Designing a minibinder against a plasmid stabilization system family protein

A proline, the last residue of the target's chain, marks one edge of a site that continues over hydrophobic strand residues and an acidic helix. The target is a plasmid stabilization system family protein from the Rhizobium/Agrobacterium group, and the binder is an 87-residue helical miniprotein. All structures and outcomes here are computed, and no affinity is measured.

Target sequence: MTRPLIIHPDAAGELNDLYDYIAERSGSDRAWSYVSAVKSFLADLCAYPERGSLRSGAVDGLRIIGFRRRLSIAFVAREGDVLVLGFFYAGRNIDAALLDQRANPTEGP

Starting binder: DTEKEKREFRKFWISAELYLNYIGHSDFFSPSEKEDAIKRIFKAVKEFYSKATSPEVLKLAKPQYKSLIKEAKKYLKEVKKEKKKKQ

Structure prediction before any mutation:
């Protein structure tokens, strides 16, 4: 039984920004191919969510996994799902406070 | 122009797919709020698809449209069941 993938709305925004970044530099077909590969990778991750490097800190169970050397994906494997908290491209710093806020939302929309 | 149209559709699909996924799995929205949000996404997806003009973009967009519509209908059915249980 595969846990459903959930992507935090702000992480979704980061993936869309990554699409734009690649599309501006390399064209929309290459950007789409890259984002599609990320989505396939995330689907595979849901089958084996204990991958990646477990990070100690504010976010309990936070894991970081690399995709094609330039993208870091921050996520948490929860009992009922896999929650993606952020995408960090090309060496952008991983912001633990931001990830903690996304992992533990206090209010809905 | 085909390249601009492809880019606009792909950006829209990324956003729509990810928001639909988030709304559908969220614990923070009431069933009524989920239903309203899913219906708005459903309408937006249909409207965006109806604006496609180039054959190349229509060919690329059709499978994604079908997938998103199917997924939106699935979540809406689940939310309606959730509303019934709480009523």

The binder meets the site mainly through its first helix and the following loop. Each step makes replacements in the best design so far, called the template, and is judged against it.

Step 1. Changing lysine 6 to phenylalanine, glutamate 17 to alanine, tyrosine 22 to phenylalanine and phenylalanine 28 to glutamine is predicted to be harmful. In the template, binder Lys6 and Glu17 form salt bridges with target Asp29 and Lys39, while binder Tyr22 rests on target Ile6, His8 and Pro9, and Phe28 on target Pro105. The variant cannot be placed reliably, so the cause stays open and the starting design remains the template.

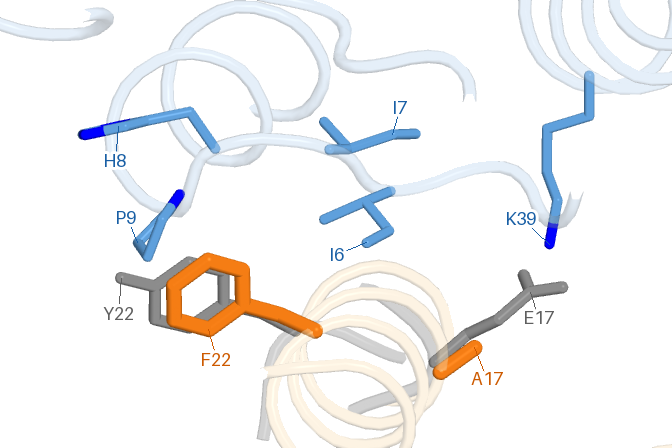
Tyrosine 22 to phenylalanine and glutamate 17 to alanine near target Ile6, His8, Pro9 and Lys39, with old side chains gray, new ones orange and target residues blue. These views use one predicted model apiece and draw its polar contacts as dashes; only those that persist from model to model count as bonds in the text.

Step 2. With lysine 11 to arginine and histidine 25 to serine, both in the first helix, predicted affinity rises. Binder Arg11 keeps the lysine's salt bridge to target Asp20 and its packing on target Tyr19, and also reaches target Asn16, perhaps through its broader charged head. Binder Ser25 retains target Ile6 but loses Pro4. Elsewhere, binder Asp27 gains a salt bridge to target Arg78. Both replacements enter the template, their shares of the gain unknown.

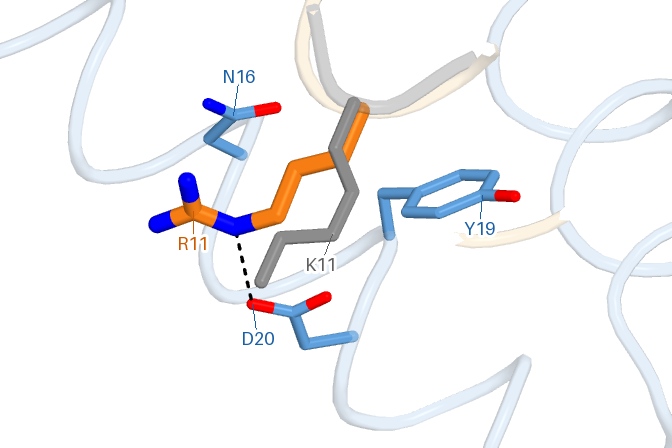
Lysine 11 to arginine beside target Asn16, Tyr19 and Asp20.

Step 3. Arginine 10 to threonine, with serine 26 to isoleucine, is computed to be strongly unfavorable. Binder Arg10 lies against target Tyr19 and Trp32 and pairs with target Asp29, whereas Ser26, in the binder's loop, only grazes target Ile6. No dependable pose emerges. Threonine lacks arginine's reach and charge, making it the likelier cause, and the template stands.

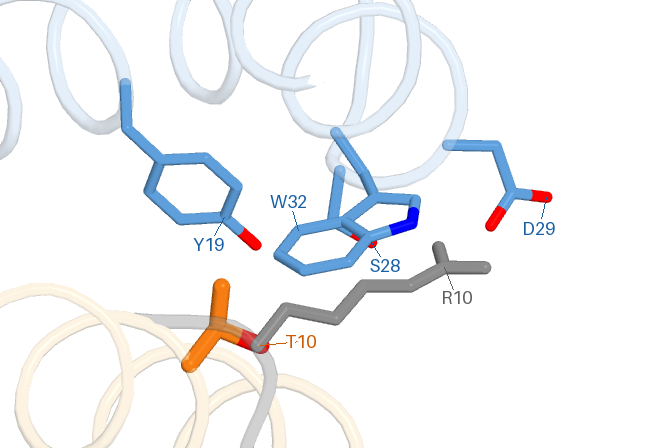
Arginine 10 to threonine near target Tyr19, Asp29 and Trp32.

Step 4. Predicted affinity falls sharply with arginine 11 to glutamine and phenylalanine 28 to aspartate. Glutamine cannot reproduce binder Arg11's salt bridge to target Asp20, and aspartate substitutes a charge for the ring on target Pro105. Either could matter, but the modelled complex is too uncertain to tell. Neither is kept.

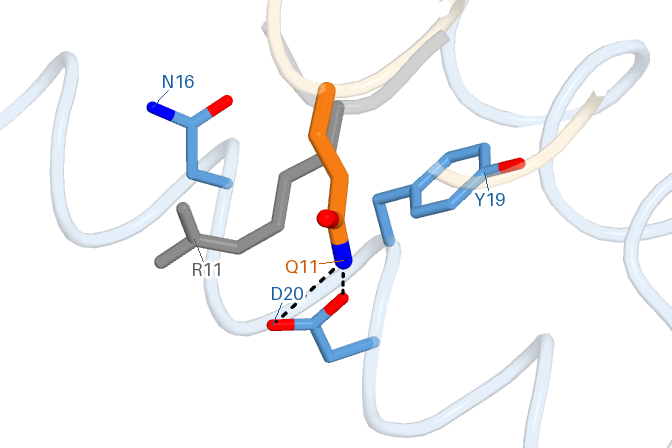
Arginine 11 to glutamine beside target Asn16, Tyr19 and Asp20.

Step 5. Replacing arginine 7 with methionine, along with phenylalanine 28 to glutamine, is expected to reduce affinity. Binder Arg7 bridges to target Asp20 and Glu24 and packs against target Tyr19 and Ala23; neutral methionine keeps only Ala23. Binder Gln28 hardly reaches target Pro105, and its neighbors Asp27 and Phe29 lose target Arg78 and Pro109. Both helix and loop appear to loosen, and the variant is dropped.

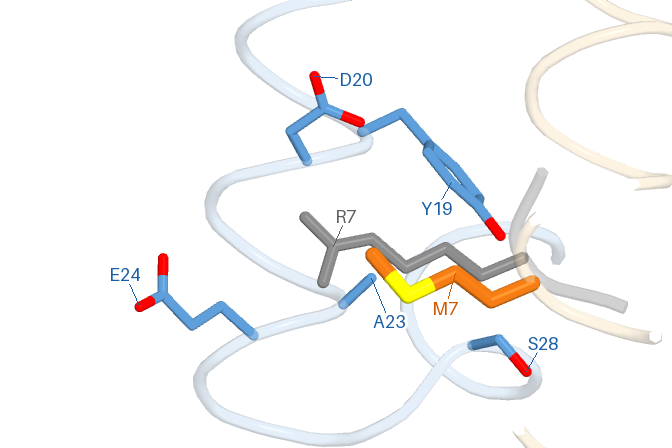
Arginine 7 to methionine near target Tyr19, Asp20, Ala23 and Glu24.

Step 6. Asparagine 21 to tyrosine and phenylalanine 28 to alanine are together predicted to be very harmful. Binder Asn21 only brushes target Leu5, so it has little contact to lose, though a tyrosine might crowd the spot. Alanine removes the ring that covers target Pro105. Without a trustworthy pose these remain guesses, and the template is unchanged.

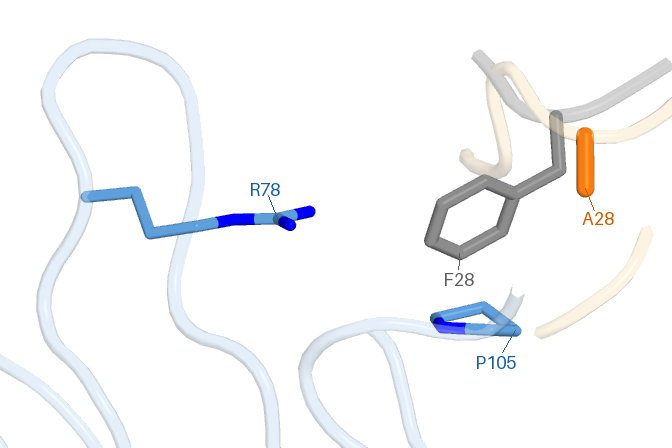
Phenylalanine 28 to alanine near target Arg78 and Pro105.

Step 7. The combination of glutamate 3 to glycine, arginine 7 to glycine, serine 25 to alanine and phenylalanine 28 to leucine is computed to be highly unfavorable. The glycines remove binder Glu3's hydrogen bonds to target Ser28 and binder Arg7's bridges to target Asp20 and Glu24, and may also fray the helix. The other replacements alter side chains touching target Ile6 and Pro105. The binder finds no settled position, and the set is discarded.

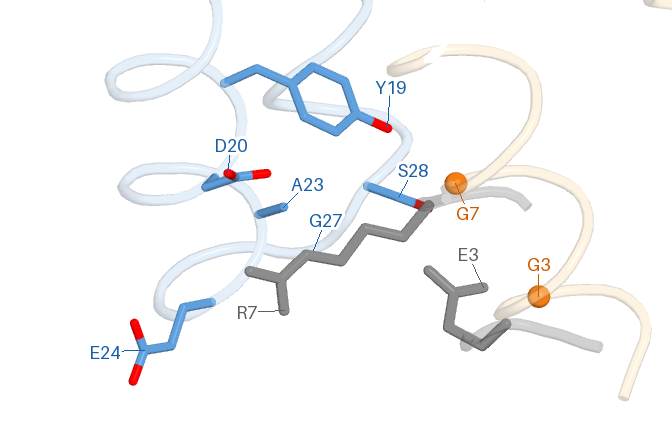
Arginine 7 to glycine and glutamate 3 to glycine near target Asp20, Glu24 and Ser28.

Step 8. Leucine 18 to valine, made alone, is predicted to be helpful. Both side chains pack from the first helix onto target Ile7 and Ala12, while binder Arg7 and Gln64 lose packing on target Glu24 and Trp32. The contacts do not explain the gain, although a shorter hydrophobic side chain may seat more easily here. Val18 joins the template.

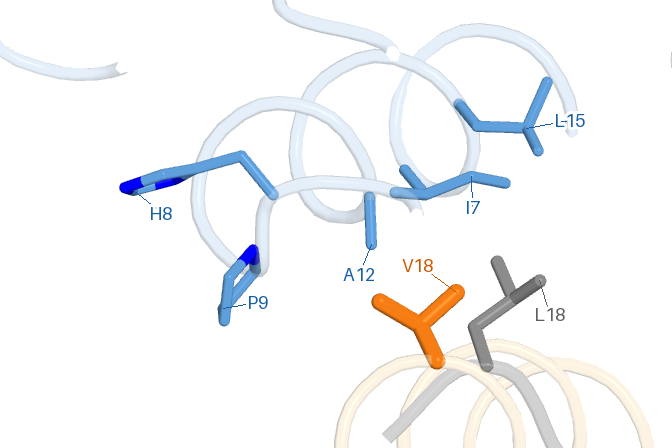
Leucine 18 to valine beside target Ile7, Ala12 and Leu15.

Step 9. Predicted affinity falls with arginine 7 to phenylalanine, arginine 10 to glutamine, glutamate 17 to aspartate and serine 26 to methionine. Binder Phe7 and Gln10 still touch target Tyr19, but the arginines' bridges to target Asp20, Glu24 and Asp29 vanish. Binder Asp17 preserves the bridge to target Lys39, and Met26 settles on target Ile6, while binder Asp27 and Phe28 lose target Arg78. Lost charge pairing is a plausible cause, and nothing is carried forward.

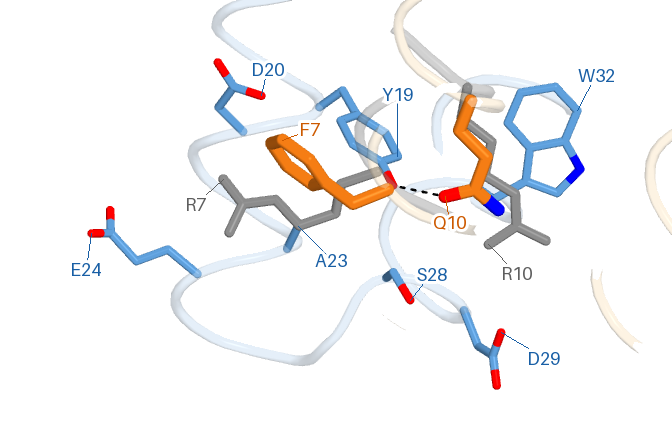
Arginine 10 to glutamine and arginine 7 to phenylalanine near target Tyr19, Asp20, Glu24 and Asp29.

Step 10. Glutamate 3 to alanine, paired with lysine 6 to arginine, is computed to be unfavorable. Binder Ala3 cannot make the hydrogen bonds to target Ser28. Binder Arg6, though still positive, loses the bridge to target Asp29 and merely skims Ser28. Binder Arg7 and Ile14 also come off target Tyr19, suggesting that the helix shifts. The template stays.

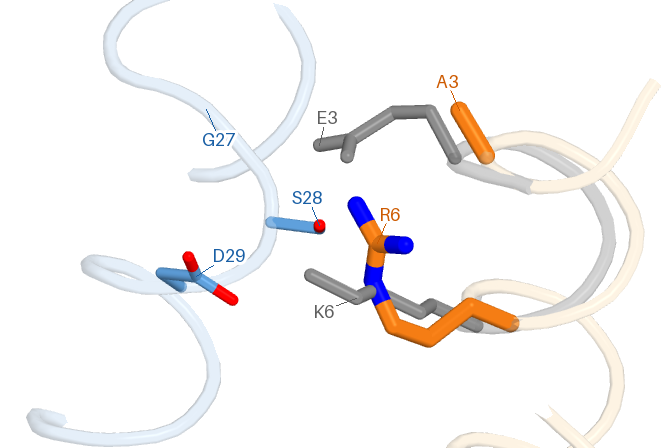
Lysine 6 to arginine and glutamate 3 to alanine near target Ser28 and Asp29.

Step 11. Valine 18 to leucine and phenylalanine 29 to leucine are expected to reduce affinity greatly. Binder Leu18 now touches target Ala12 and Leu15 but misses Ile7. Binder Leu29 loses the ring's hold on target Gly108 and Pro109, and binder Ile23 and Phe28 slip off target Pro109 and Arg78. Reversing step 8 probably accounts for part of the fall, and releasing the target's tail may add to it. Both are rejected.

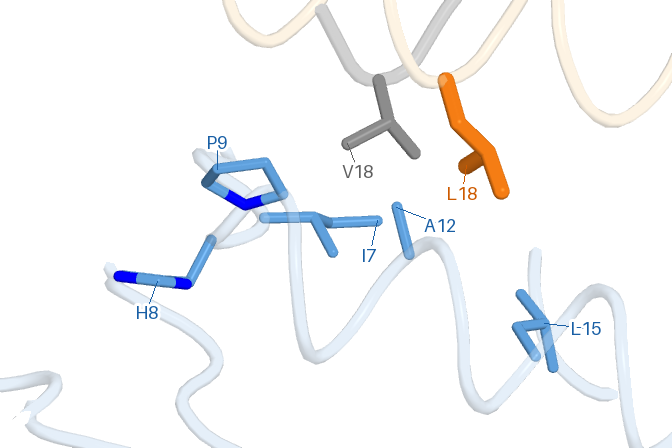
Valine 18 to leucine beside target Ile7, Ala12 and Leu15.

Step 12. Tyrosine 22 to arginine plus phenylalanine 29 to tyrosine is predicted to be severely harmful. Arginine puts a flexible, charged chain where the binder's ring covers target Ile6, His8 and Pro9, and tyrosine adds a hydroxyl to the ring against target Gly108 and Pro109. No credible pose shows which is at fault, so the template keeps both original residues.

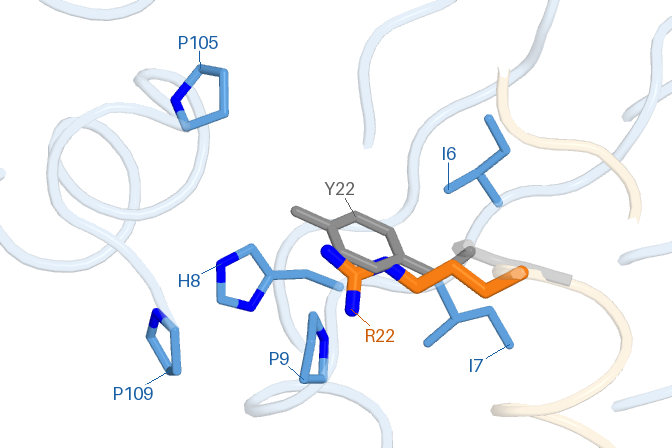
Tyrosine 22 to arginine near target Ile6, His8 and Pro9.

Step 13. Glutamate 3 to alanine, this time with glutamine 64 to leucine in the third helix, is expected to enhance affinity. Neither new side chain steadily touches the target, so the effect is probably indirect. Binder Arg10 gains a hydrogen bond to target Asn16 and a bridge to target Asp20, and binder Arg11's backbone also bonds to Asn16. The links to target Ser28 and binder Lys6's bridge to Asp29 disappear, as in step 10, so those losses alone seem not to decide the outcome. Both replacements are adopted.

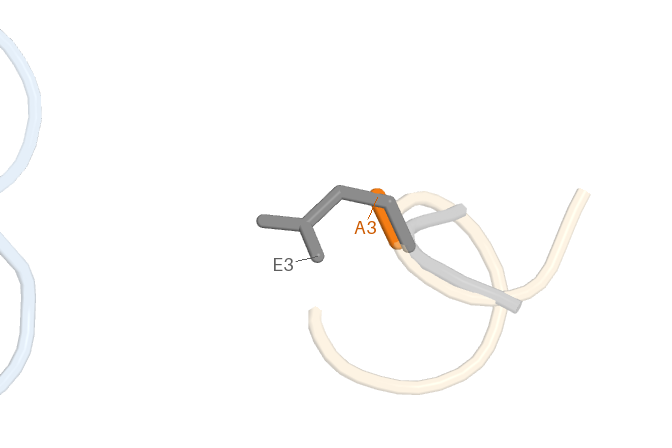
Glutamate 3 to alanine, with the old binder laid onto the new pose and no target residue close enough to draw.

Step 14. Isoleucine 14 to phenylalanine, tyrosine 19 to leucine, aspartate 27 to leucine and phenylalanine 28 to tryptophan make predicted affinity fall steeply. In the template, binder Ile14 meets target Asn16, binder Tyr19 touches target Pro9 and Pro109, binder Asp27 pairs with target Arg78, and binder Phe28 lies on target Arg78, Leu83 and Pro105. Lost charge and altered ring sizes could all contribute, but the pose is unresolved. The template holds.

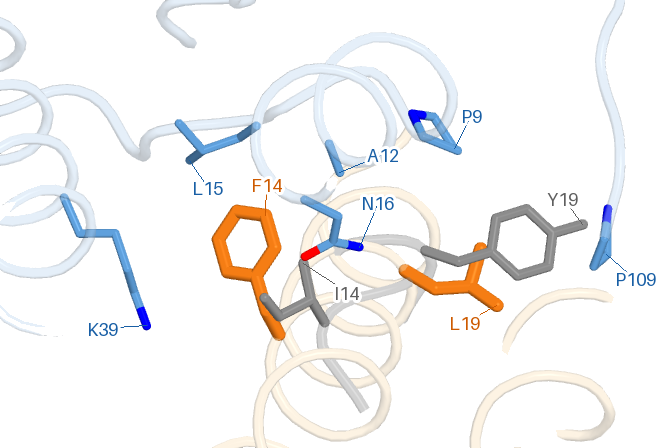
Isoleucine 14 to phenylalanine and tyrosine 19 to leucine near target Pro9, Asn16 and Pro109.

Step 15. Isoleucine 14 to leucine, tyrosine 19 to lysine, aspartate 27 to lysine and phenylalanine 29 to leucine are computed to be markedly unfavorable. The first is a modest reshaping beside target Asn16. The others strip away rings that touch target Pro109 and put a positive charge near target Arg78, where repulsion is plausible. The model gives no firm placement, and the variant is set aside.

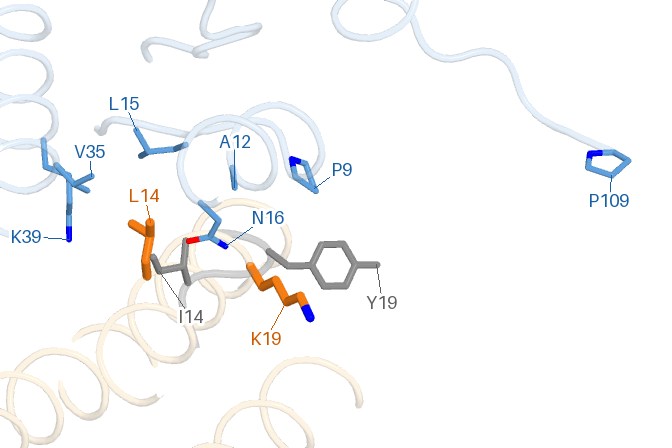
Isoleucine 14 to leucine and tyrosine 19 to lysine near target Pro9, Asn16 and Pro109.

Step 16. Predicted affinity rises with isoleucine 14 to leucine, glutamate 17 to phenylalanine, asparagine 21 to glutamine and serine 25 to leucine. Binder Leu14 keeps target Asn16 and adds Leu15, while binder Leu25 offers target Ile6 a hydrophobic partner. Binder Phe17 gives up the bridge to target Lys39 and, like Gln21, makes no lasting contact. Binder Asp27 is also no longer close to the like charge of target Asp81. Better packing or helix stability may contribute, but no replacement is isolated. All are kept.

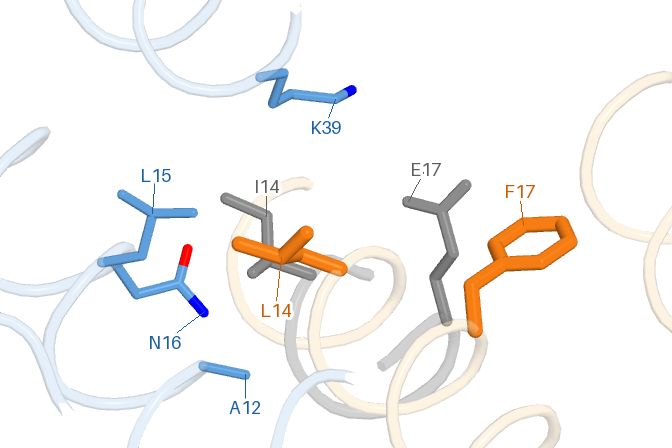
Isoleucine 14 to leucine and glutamate 17 to phenylalanine near target Leu15, Asn16 and Lys39.

The design from step 16 is the best overall, with a confidently modelled interface and a predicted affinity far above the start's. It differs from the start by Ala3, Arg11, Leu14, Phe17, Val18, Gln21, Leu25 and Leu64.

Final binder: DTAKEKREFRRFWLSAFVYLQYIGLSDFFSPSEKEDAIKRIFKAVKEFYSKATSPEVLKLAKPLYKSLIKEAKKYLKEVKKEKKKKQ

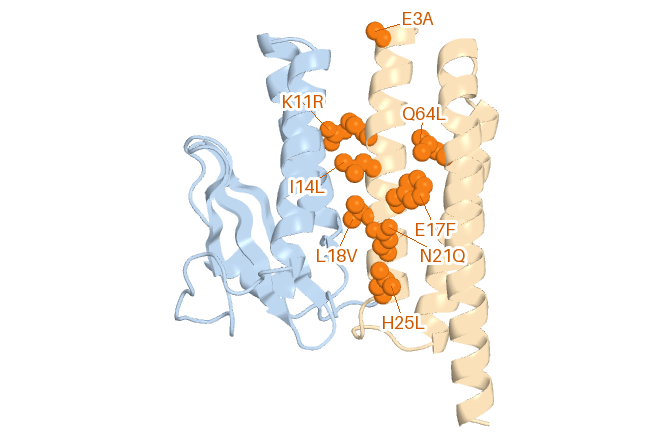
The whole final complex, with the target pale blue, the binder pale orange and side chains that differ from the start as orange spheres.

The predictions favor arginines at binder positions 7, 10 and 11, converging on target Asp20, with Arg11 also reaching target Asp17. Along the helix they favor aliphatic side chains: Leu14 against target Leu15, a compact Val18 against target Ile7 and Ala12, and Leu25 against target Ile6. Only the valine's predicted benefit is shown in isolation.

They also favor binder rings on the target's prolines, with Tyr19 on Pro9 and Pro109, Tyr22 on Pro9, Phe28 on Pro105 and Phe29 on Pro109, plus an acidic binder Asp27 facing target Arg78. Contacts with target Ser28, Asp29 and Lys39 appear dispensable. The changes to avoid are neutralizing the arginines, replacing those rings and removing or reversing the charge at position 27. Every variant that does so is predicted to bind less well, though each carries several replacements at once.